Client: The target is the ribonuclease VapC from Actinomycetota, possibly just one domain of it: MTMFVDTGIAIAVLDVDDPRHRPAVSRLAREPDPRILSSTWGEVMVAAYAKGERQIRLATEILDTAFDRVDLDREVVETAARLRGRLLRKGVASSRLPMLDAMVVAAAVVHDDKAMTTDRTWPLAELRVKQRVVIV

The starting design is a 68-residue minibinder: MSPEEQAAIDARALARARAIFKNITMHNEGVSEEEAEAMFEAFVADYNRRIGGTPEEMLEEFLDLVDQ

Backbone model:
């Protein structure tokens, strides 16, 4: 069983002062195989690269230990496009699920597993993926 | 699941617990990484004597203590 985390969860794990820190790490403690897509990892690391070497080393160490990093493949990217295309066909703005978030949901779909997010606004019902998403 | 697969899962879970424990402890206690590592090893040893659960269960115990 795997769990793909979004940017919000990864930030919450890194930042002890984040109000979502405790519930995020507690929920992750119950997961045997938490994963982070390379795209999500890159987005999270933007802040570390802006701050400098100490923050880069700290964030890298925590993320590489807390999560297995998984590279994007074509199937995940195509699935993310299908999910966002489905929103458009239903008249739902695709900005409700930006491409980076769509790839996290897509990874859960492709791997027949779950995604974890801090974002309660994802259009999960419209995508028929509510059962795959844990909201912290 | 084979015993080898379970051992690998437990090793990864222990590494995650270590990383999470050290991050929180360094932040909350203001100690060095070396001090946080020693505190983690002491916590693991004490937990194993008292309970001997999985690394995931051990991390939950720690997180509950932090909330207190």
């Amino acid at each position: 069983m795997t769990m793909f985390v979004d940017t919000g969860i990864a930030i919450a794990v890194l930042d002890v002062d984040d109000p979502r820190h405790r519930p995020a790490v507690s929920r992750l403690a119950r997961e045997p195989d938490p994963r982070i897509l390379s795209s999500t990892w890159g987005e999270v690391m933007v802040a570390a690269y802006a701050k400098g070497e100490r923050q880069i080393r700290l964030a890298t160490e925590i993320l590489d230990t807390a999560f297995d990093r998984v590279d994007l493949d074509r199937e995940v990217v195509e699935t993310a496009a299908r999910l966002r295309g489905r929103l458009l066909r239903k008249g739902v703005a695709s900005s409700r699920l930006p491409m980076l978030d769509a790839m996290v949901v897509a990874a859960a779909v492709v791997h027949d597993d779950k995604a974890m997010t801090t974002d309660r606004t994802w259009p999960l019902a419209e995508l028929r993926v509510k059962q795959r998403v844990v909201i912290v | 699941m084979s015993p080898e697969e379970q051992a690998a899962i437990d090793a990864r879970a222990l590494a995650r617990a270590r990383a999470i424990f050290k991050n929180i402890t360094m932040h909350n206690e203001g100690v060095s990484e070396e001090e946080a590592e020693a505190m983690f090893e002491a916590f693991v040893a004490d937990y194993n004597r008292r309970i001997g659960g999985t690394p995931e269960e051990m991390l939950e115990e720690f997180l509950d203590l932090v909330d207190q």

Where does it sit on the target?

Consultant: On a mostly helical surface. The target offers nonpolar side chains such as Val25, Ala29, Ile62 and Ala66, charged ones including Arg22 and Glu61, and loops around Asp17 and Pro32. The binder meets them mainly with helices 1 and 3. All the structures and binding effects here are computed rather than measured, so they may be mistaken.

Client: In the binder, His27 rests against target Val16 and hydrogen-bonds to Asp17. Leu63 lies against target Arg22, Val25 and Ser26, with a backbone hydrogen bond to Arg22. What does H27Y/L63V do?

Consultant: Predicted affinity is far lower, and the mutant has no reliable placement on the target. A bulkier ring at 27 or a shorter side chain at 63 could spoil the fit, but this pair doesn't separate the two. The starting design remains the parent sequence, the one that further edits build on.

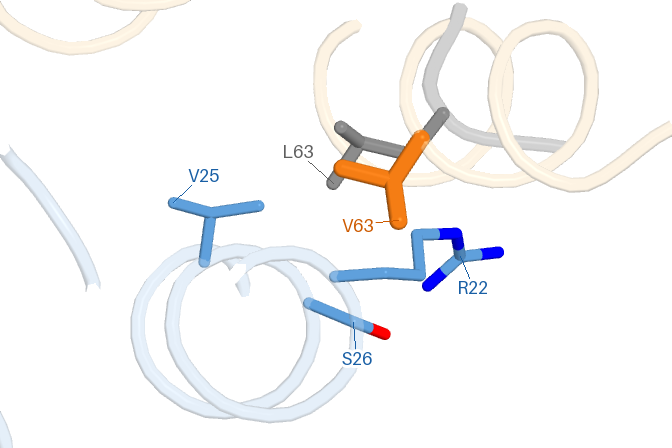
L63V laid onto the earlier design's pose beside target Arg22, Val25 and Ser26, with the old side chain gray, the new one orange and target residues blue. The close-ups each come from a single predicted structure, whose polar contacts are dashed; the text counts only contacts that most of the models share.

Client: Glu60, on binder helix 3, leans on target Ser26. How about E60S?

Consultant: The modelled interaction is about the same, so the edit isn't kept. Ser60 only grazes target Ala29. Binder Val66 gains contact with target Arg22, while Leu63 and Asp67 lose their packing there and Asp64 loses its salt bridge. The helix seems to settle differently at little net cost.

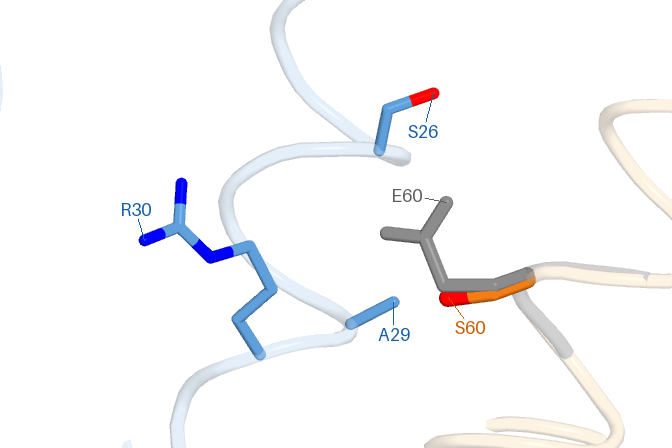
E60S with target Ser26, Ala29 and Arg30.

Client: Binder Glu33, in helix 2, sits near the like charge of target Glu61. What happens with E33S?

Consultant: Predicted affinity hardly moves, and Glu33 stays. Serine makes no lasting contact with the target, and any repulsion it relieves is probably minor.

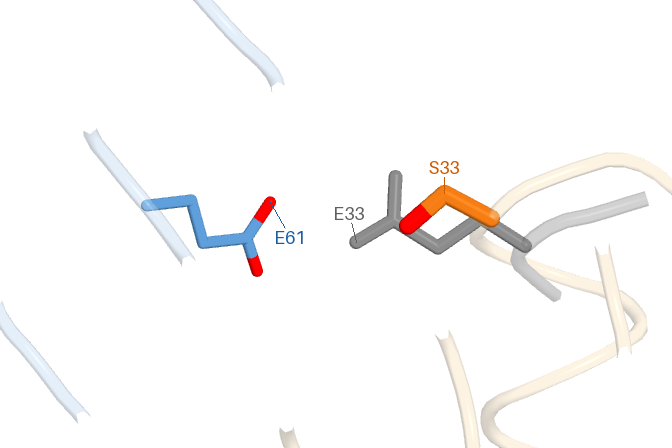
E33S with target Glu61.

Client: And E29L, at a helix 1 position with no stable target contact?

Consultant: It leaves the modelled interaction essentially unchanged and is set aside. Leucine finds no partner either, and added nonpolar surface presumably needs something to bury against.

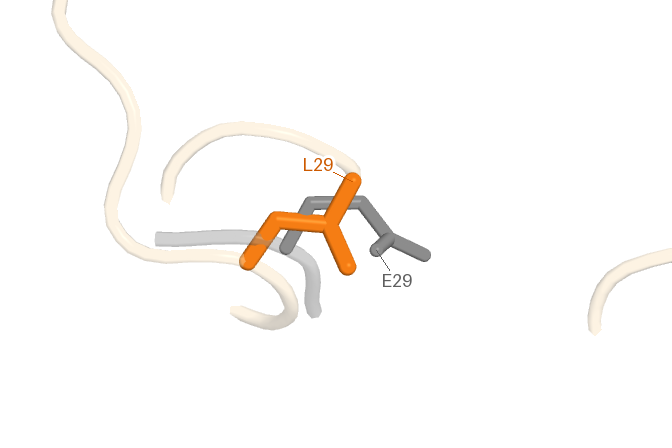
E29L, with no target residue close enough to draw.

Client: R49A/E56A changes Arg49 in helix 2, which doesn't engage the target, and Glu56 in helix 3, which touches target Ala29. How does it fare?

Consultant: Predicted affinity is higher, and this mutant becomes the parent sequence. Ala49 has no regular contact and Ala56 just brushes target Ala29, so the contacts don't explain the gain. Alanine does favor helices, which might help, but neither edit can be credited alone.

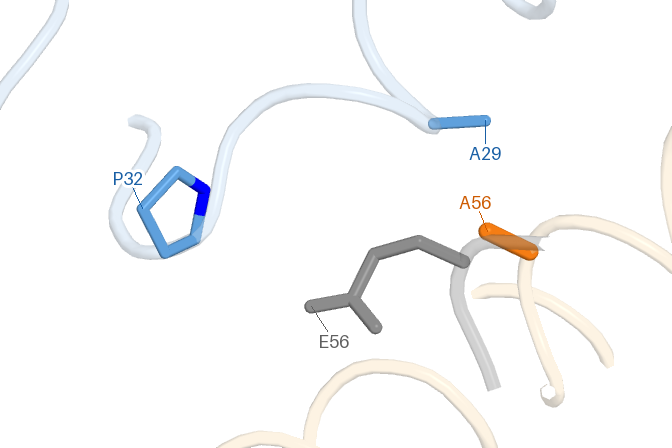
E56A with target Ala29 and Pro32.

Client: Val44, in binder helix 2, has no persistent contact with the target. What about V44E?

Consultant: The modelled interaction gets stronger, so Glu44 is carried forward. It also stays off the target, and binder Asn23 loses its hydrogen bond to the backbone of target Val13. Nothing in those contacts accounts for the improvement.

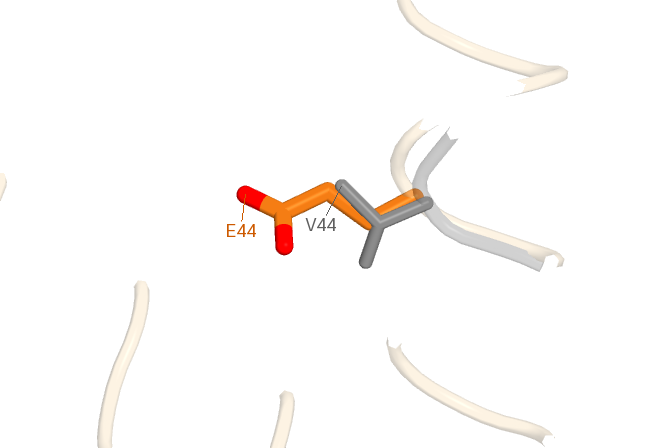
V44E, with no target residue near enough to show.

Client: Arg16, in helix 1, hydrogen-bonds to the backbone of target Glu31 and lies against Pro34 and Ala66. What comes of R16Q?

Consultant: Lower predicted affinity, so it is dropped. Gln16 touches target Ala66 and bonds to its backbone, but the Glu31 and Pro34 contacts are gone. The smaller side chain probably covers too little of this surface.

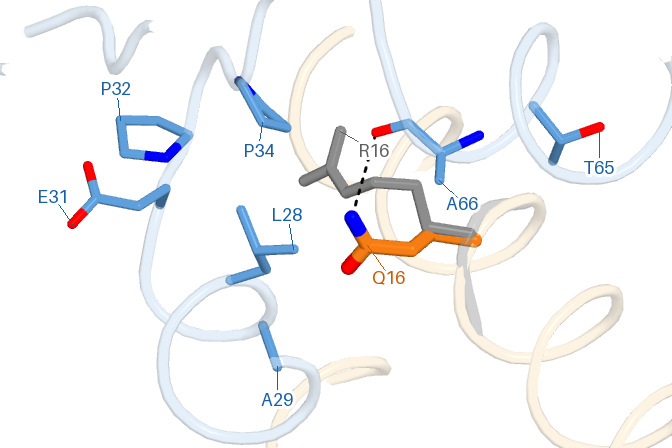
R16Q with target Glu31, Pro34, Ala66 and their neighbors.

Client: Binder Ile20, a turn further along, sits against target Val25. How does I20V compare?

Consultant: The modelled interaction gets weaker, and Ile20 is retained. Valine still reaches target Val25, so the partner is the same. With one carbon fewer, it likely fills the nonpolar space less snugly.

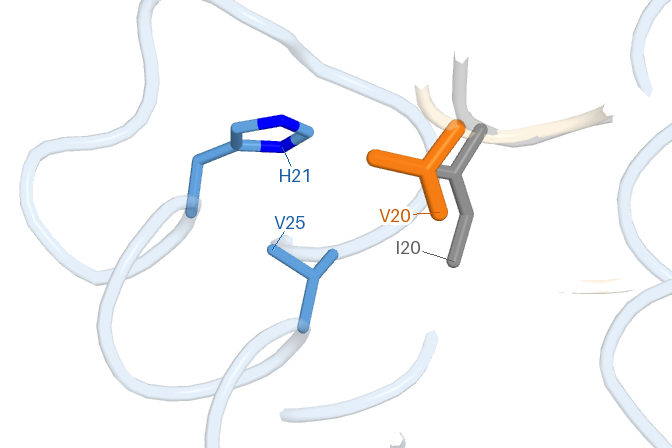
I20V with target His21 and Val25.

Client: Ala15, in helix 1, makes only light contact with target Thr65. What does A15P give?

Consultant: Predicted affinity is lower than for the parent sequence, which stands. Pro15 keeps the same faint contact, so the cause probably lies within the binder. Proline lacks the backbone NH needed for a helical hydrogen bond and may distort this interface helix.

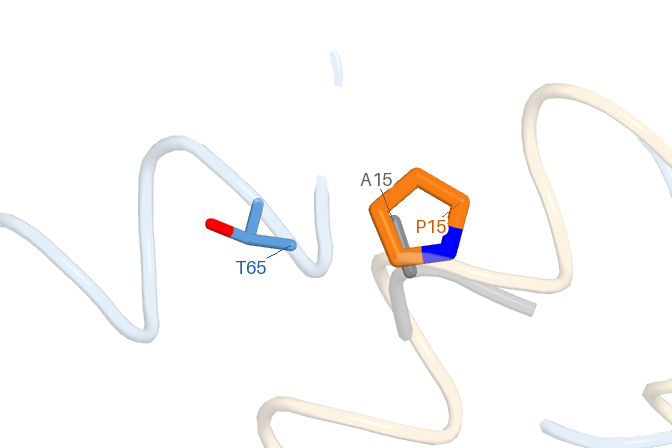
A15P with target Thr65.

Client: Back to binder Arg16, with its contacts to target Glu31, Pro34 and Ala66. What about R16Y?

Consultant: The modelled interaction gets stronger, and Tyr16 joins the parent sequence. It lies against target Val25, Ala29, Thr65 and Ala66 and hydrogen-bonds to the Val25 backbone. Binder Arg12 now covers target Pro34 and bonds to the backbones of Thr65 and Ala66. Binder Ile9, Ala19 and Glu60 lose their packing against target Pro32, Thr65 and Ser26, respectively.

The likely explanation is that an aromatic ring suits this largely nonpolar patch, while its hydroxyl finds a backbone partner and Arg12 takes over some of the old arginine's role.

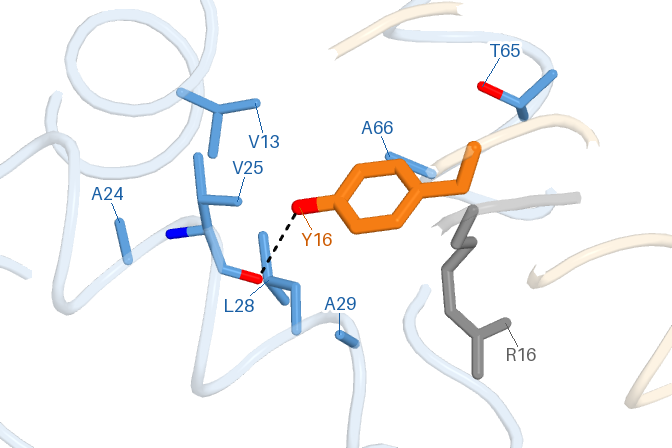
R16Y among target residues including Val25, Ala29, Thr65 and Ala66.

Client: With Tyr16 spanning those four target residues and bonding to the Val25 backbone, what does Y16W do?

Consultant: Predicted affinity is lower, so tyrosine stays. Trp16 keeps the backbone bond and touches target Val13, Val25, Leu28, Ala29 and Ala66. Binder Ile9 regains target Pro32, and Ala19 shifts from target Glu61 to Thr65, but Thr65 loses its contacts with binder Arg12 and Ala15. The larger ring may nudge helix 1 out of its preferred position, despite reaching new partners.

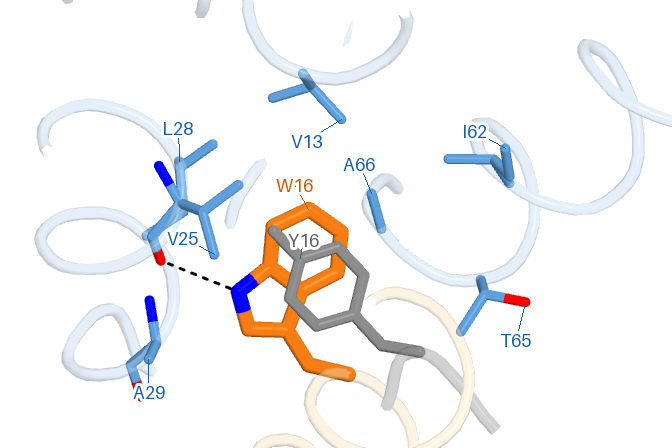
Y16W with target Val13, Val25, Leu28, Ala29, Ala66 and nearby residues.

Client: Leu59, in helix 3, skims target Val25 and Ala29. And L59F?

Consultant: The modelled interaction gets much weaker, and the edit is discarded. Phe59 merely brushes target His21. Binder Glu5 and Ile9 pick up contacts on the target loop around Pro32, but Tyr16 loses its bond to target Val25, and Arg12 its bonds to target Thr65 and Ala66. That suggests the rigid ring doesn't fit and displaces the binder.

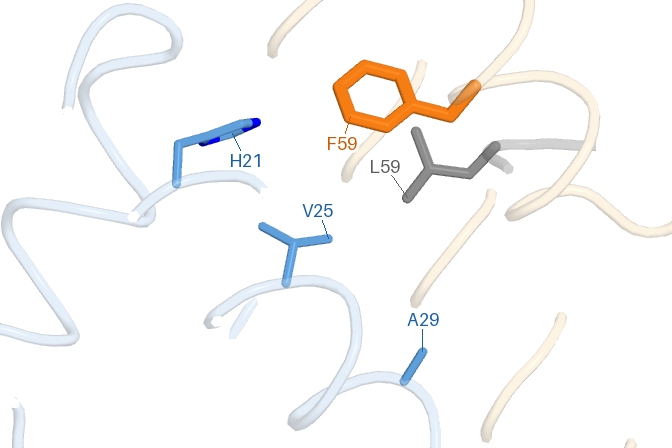
L59F with target His21, Val25 and Ala29.

Client: In helix 1, Arg18 grazes target Glu61, and Ile20 rests on target Val25. How does R18Q/I20A turn out?

Consultant: This mutant has lower predicted affinity and isn't adopted. Gln18 has no lasting target contact, and Ala20 scarcely reaches Val25. Lost nonpolar packing at 20 would agree with I20V, though R18Q may contribute.

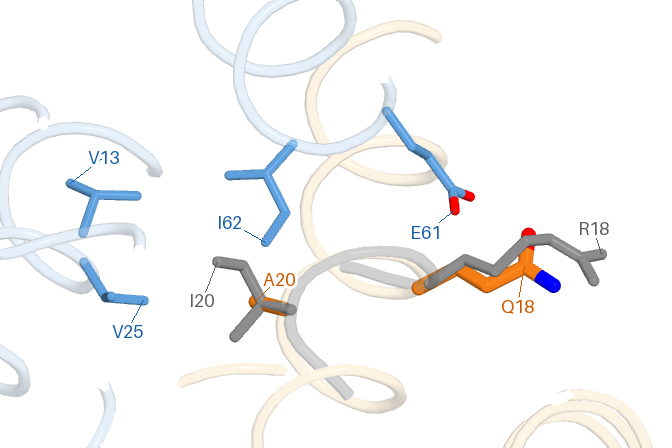
R18Q/I20A with target Val13, Val25, Glu61 and Ile62.

Client: Binder Leu63 now lies against target Arg22 and hydrogen-bonds to it through its own backbone. What about L63I?

Consultant: Predicted affinity is much lower, so Leu63 remains. Ile63 touches target Arg22 and Val25, while binder Glu60 and Asp67 gain packing against target Ser26 and Arg22, respectively. However, Tyr16 no longer packs against target Val25, and Glu60 loses its salt bridge to Arg22. Isoleucine is the same size as leucine but branches nearer the backbone, so shape seems to matter here.

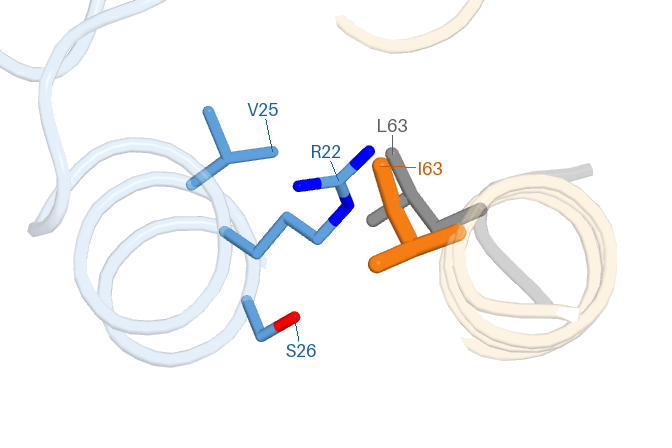
L63I with target Arg22, Val25 and Ser26.

Client: And L63A, replacing that same leucine beside target Arg22?

Consultant: The modelled interaction gets far weaker, with no dependable bound arrangement, and the parent sequence is unchanged. A methyl group presumably can't supply leucine's packing. It also makes L63V a plausible contributor to the earlier H27Y/L63V result, without clearing H27Y.

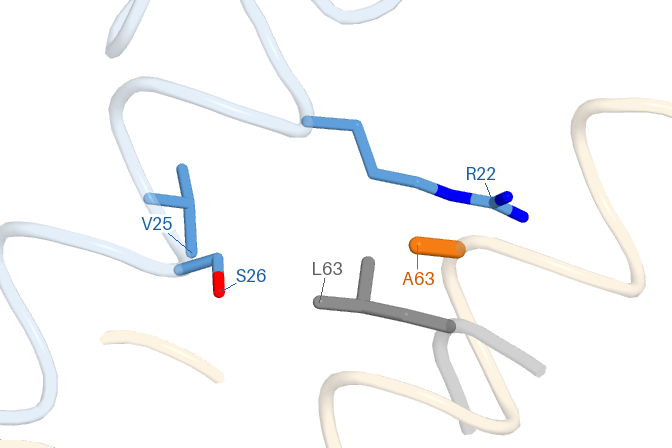
L63A with target Arg22, Val25 and Ser26.

Client: I20M/E33Q alters Ile20, on target Val25, and Glu33, which now forms a salt bridge with target Arg57 while still near Glu61. What is the result?

Consultant: Far lower predicted affinity, and neither edit is kept. Met20 lies against target Ile62 instead, and Gln33 has no steady partner. Binder Tyr16 switches its backbone partner from target Val25 to Val13, Arg12 loses its bonds to target Thr65 and Ala66, and Ile9 gains target Glu31 and Pro32. Flexible methionine may reseat helix 1, and the lost salt bridge may matter too. E33S being neutral points toward I20M, but that is on an earlier parent sequence.

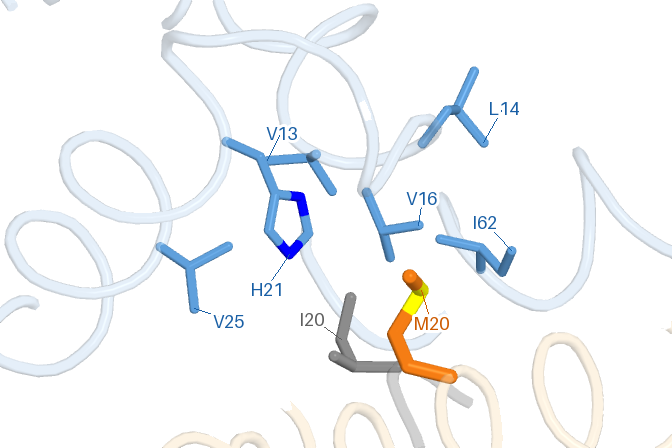
I20M with target Val25, Ile62 and surrounding residues.

Client: Binder Arg12 bonds to the backbones of target Glu31, Thr65 and Ala66 and covers Pro34, while Tyr16 occupies the patch around target Val25. What does R12I/Y16S do?

Consultant: It makes the modelled interaction much weaker, and the mutant, which can't be placed with confidence, is dropped. Isoleucine's side chain can't form hydrogen bonds, and serine has no ring to bury. Either loss could be responsible, or both.

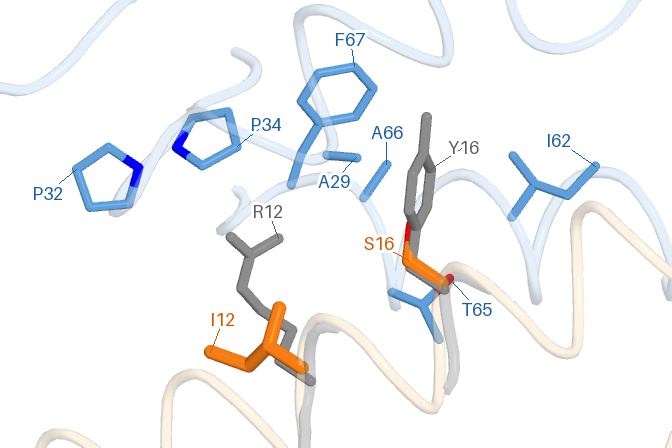
R12I/Y16S laid onto the earlier design's pose, with target residues including Ala29, Pro34, Thr65 and Ala66.

Client: Ala13, in helix 1, has no stable target contact. How about A13N?

Consultant: Predicted affinity is higher, and the edit is kept. Asn13 hydrogen-bonds to the backbone of target Ala29. Binder Ile9 regains target Pro32, while Arg12 gives up its bond to target Thr65. The amide probably helps by reaching a backbone group that alanine can't use.

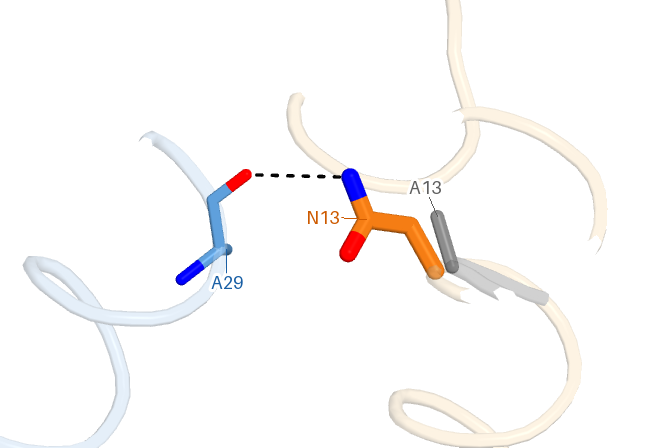
A13N with target Ala29.

Client: Which design comes out best overall?

Consultant: The one carrying A13N/R16Y/V44E/R49A/E56A, with a confidently modelled interface and far higher predicted affinity than the start: MSPEEQAAIDARNLAYARAIFKNITMHNEGVSEEEAEAMFEAFEADYNARIGGTPAEMLEEFLDLVDQ

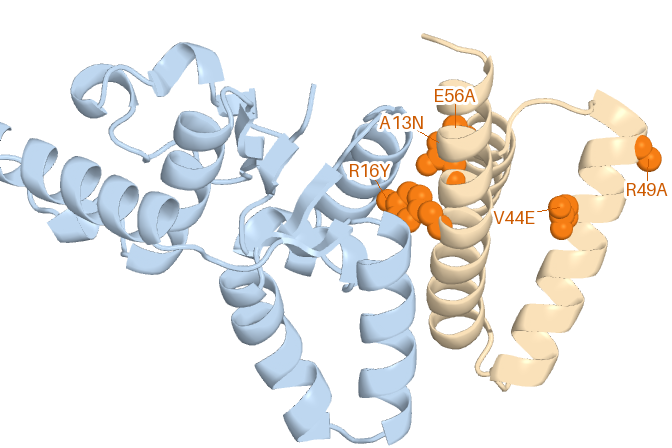
The whole final complex, with the target pale blue, the binder pale orange and side chains that differ from the start as orange spheres.

Client: So what does this target want from a binder?

Consultant: The predictions favor a closely fitted nonpolar center around target Val25 and Arg22's side-chain stem. On the binder, that means tyrosine at 16, offering both a ring and a hydrogen bond, isoleucine at 20, and leucines at 59 and 63.

Around that center, they favor polar side chains that reach the target's backbone: Asn13 to Ala29, Arg12 to Glu31 and Pro32, and Asn23 to Leu14. The final model also pairs binder His27 with target Asp17, Lys22 with target Glu61, and Glu33 with target Arg57, while Glu60, Asp64 and Asp67 gather at target Arg22. Of these polar positions, only 13 shows a gain from a single edit, and serine is tolerated at 33 or 60 in the starting design. Glu44 and the Ala49/Ala56 pair are favored for reasons the contacts don't reveal.

The predictions argue against proline within helix 1, a shorter side chain at 20, glutamine or tryptophan at 16, phenylalanine at 59, and a smaller or differently branched residue at 63.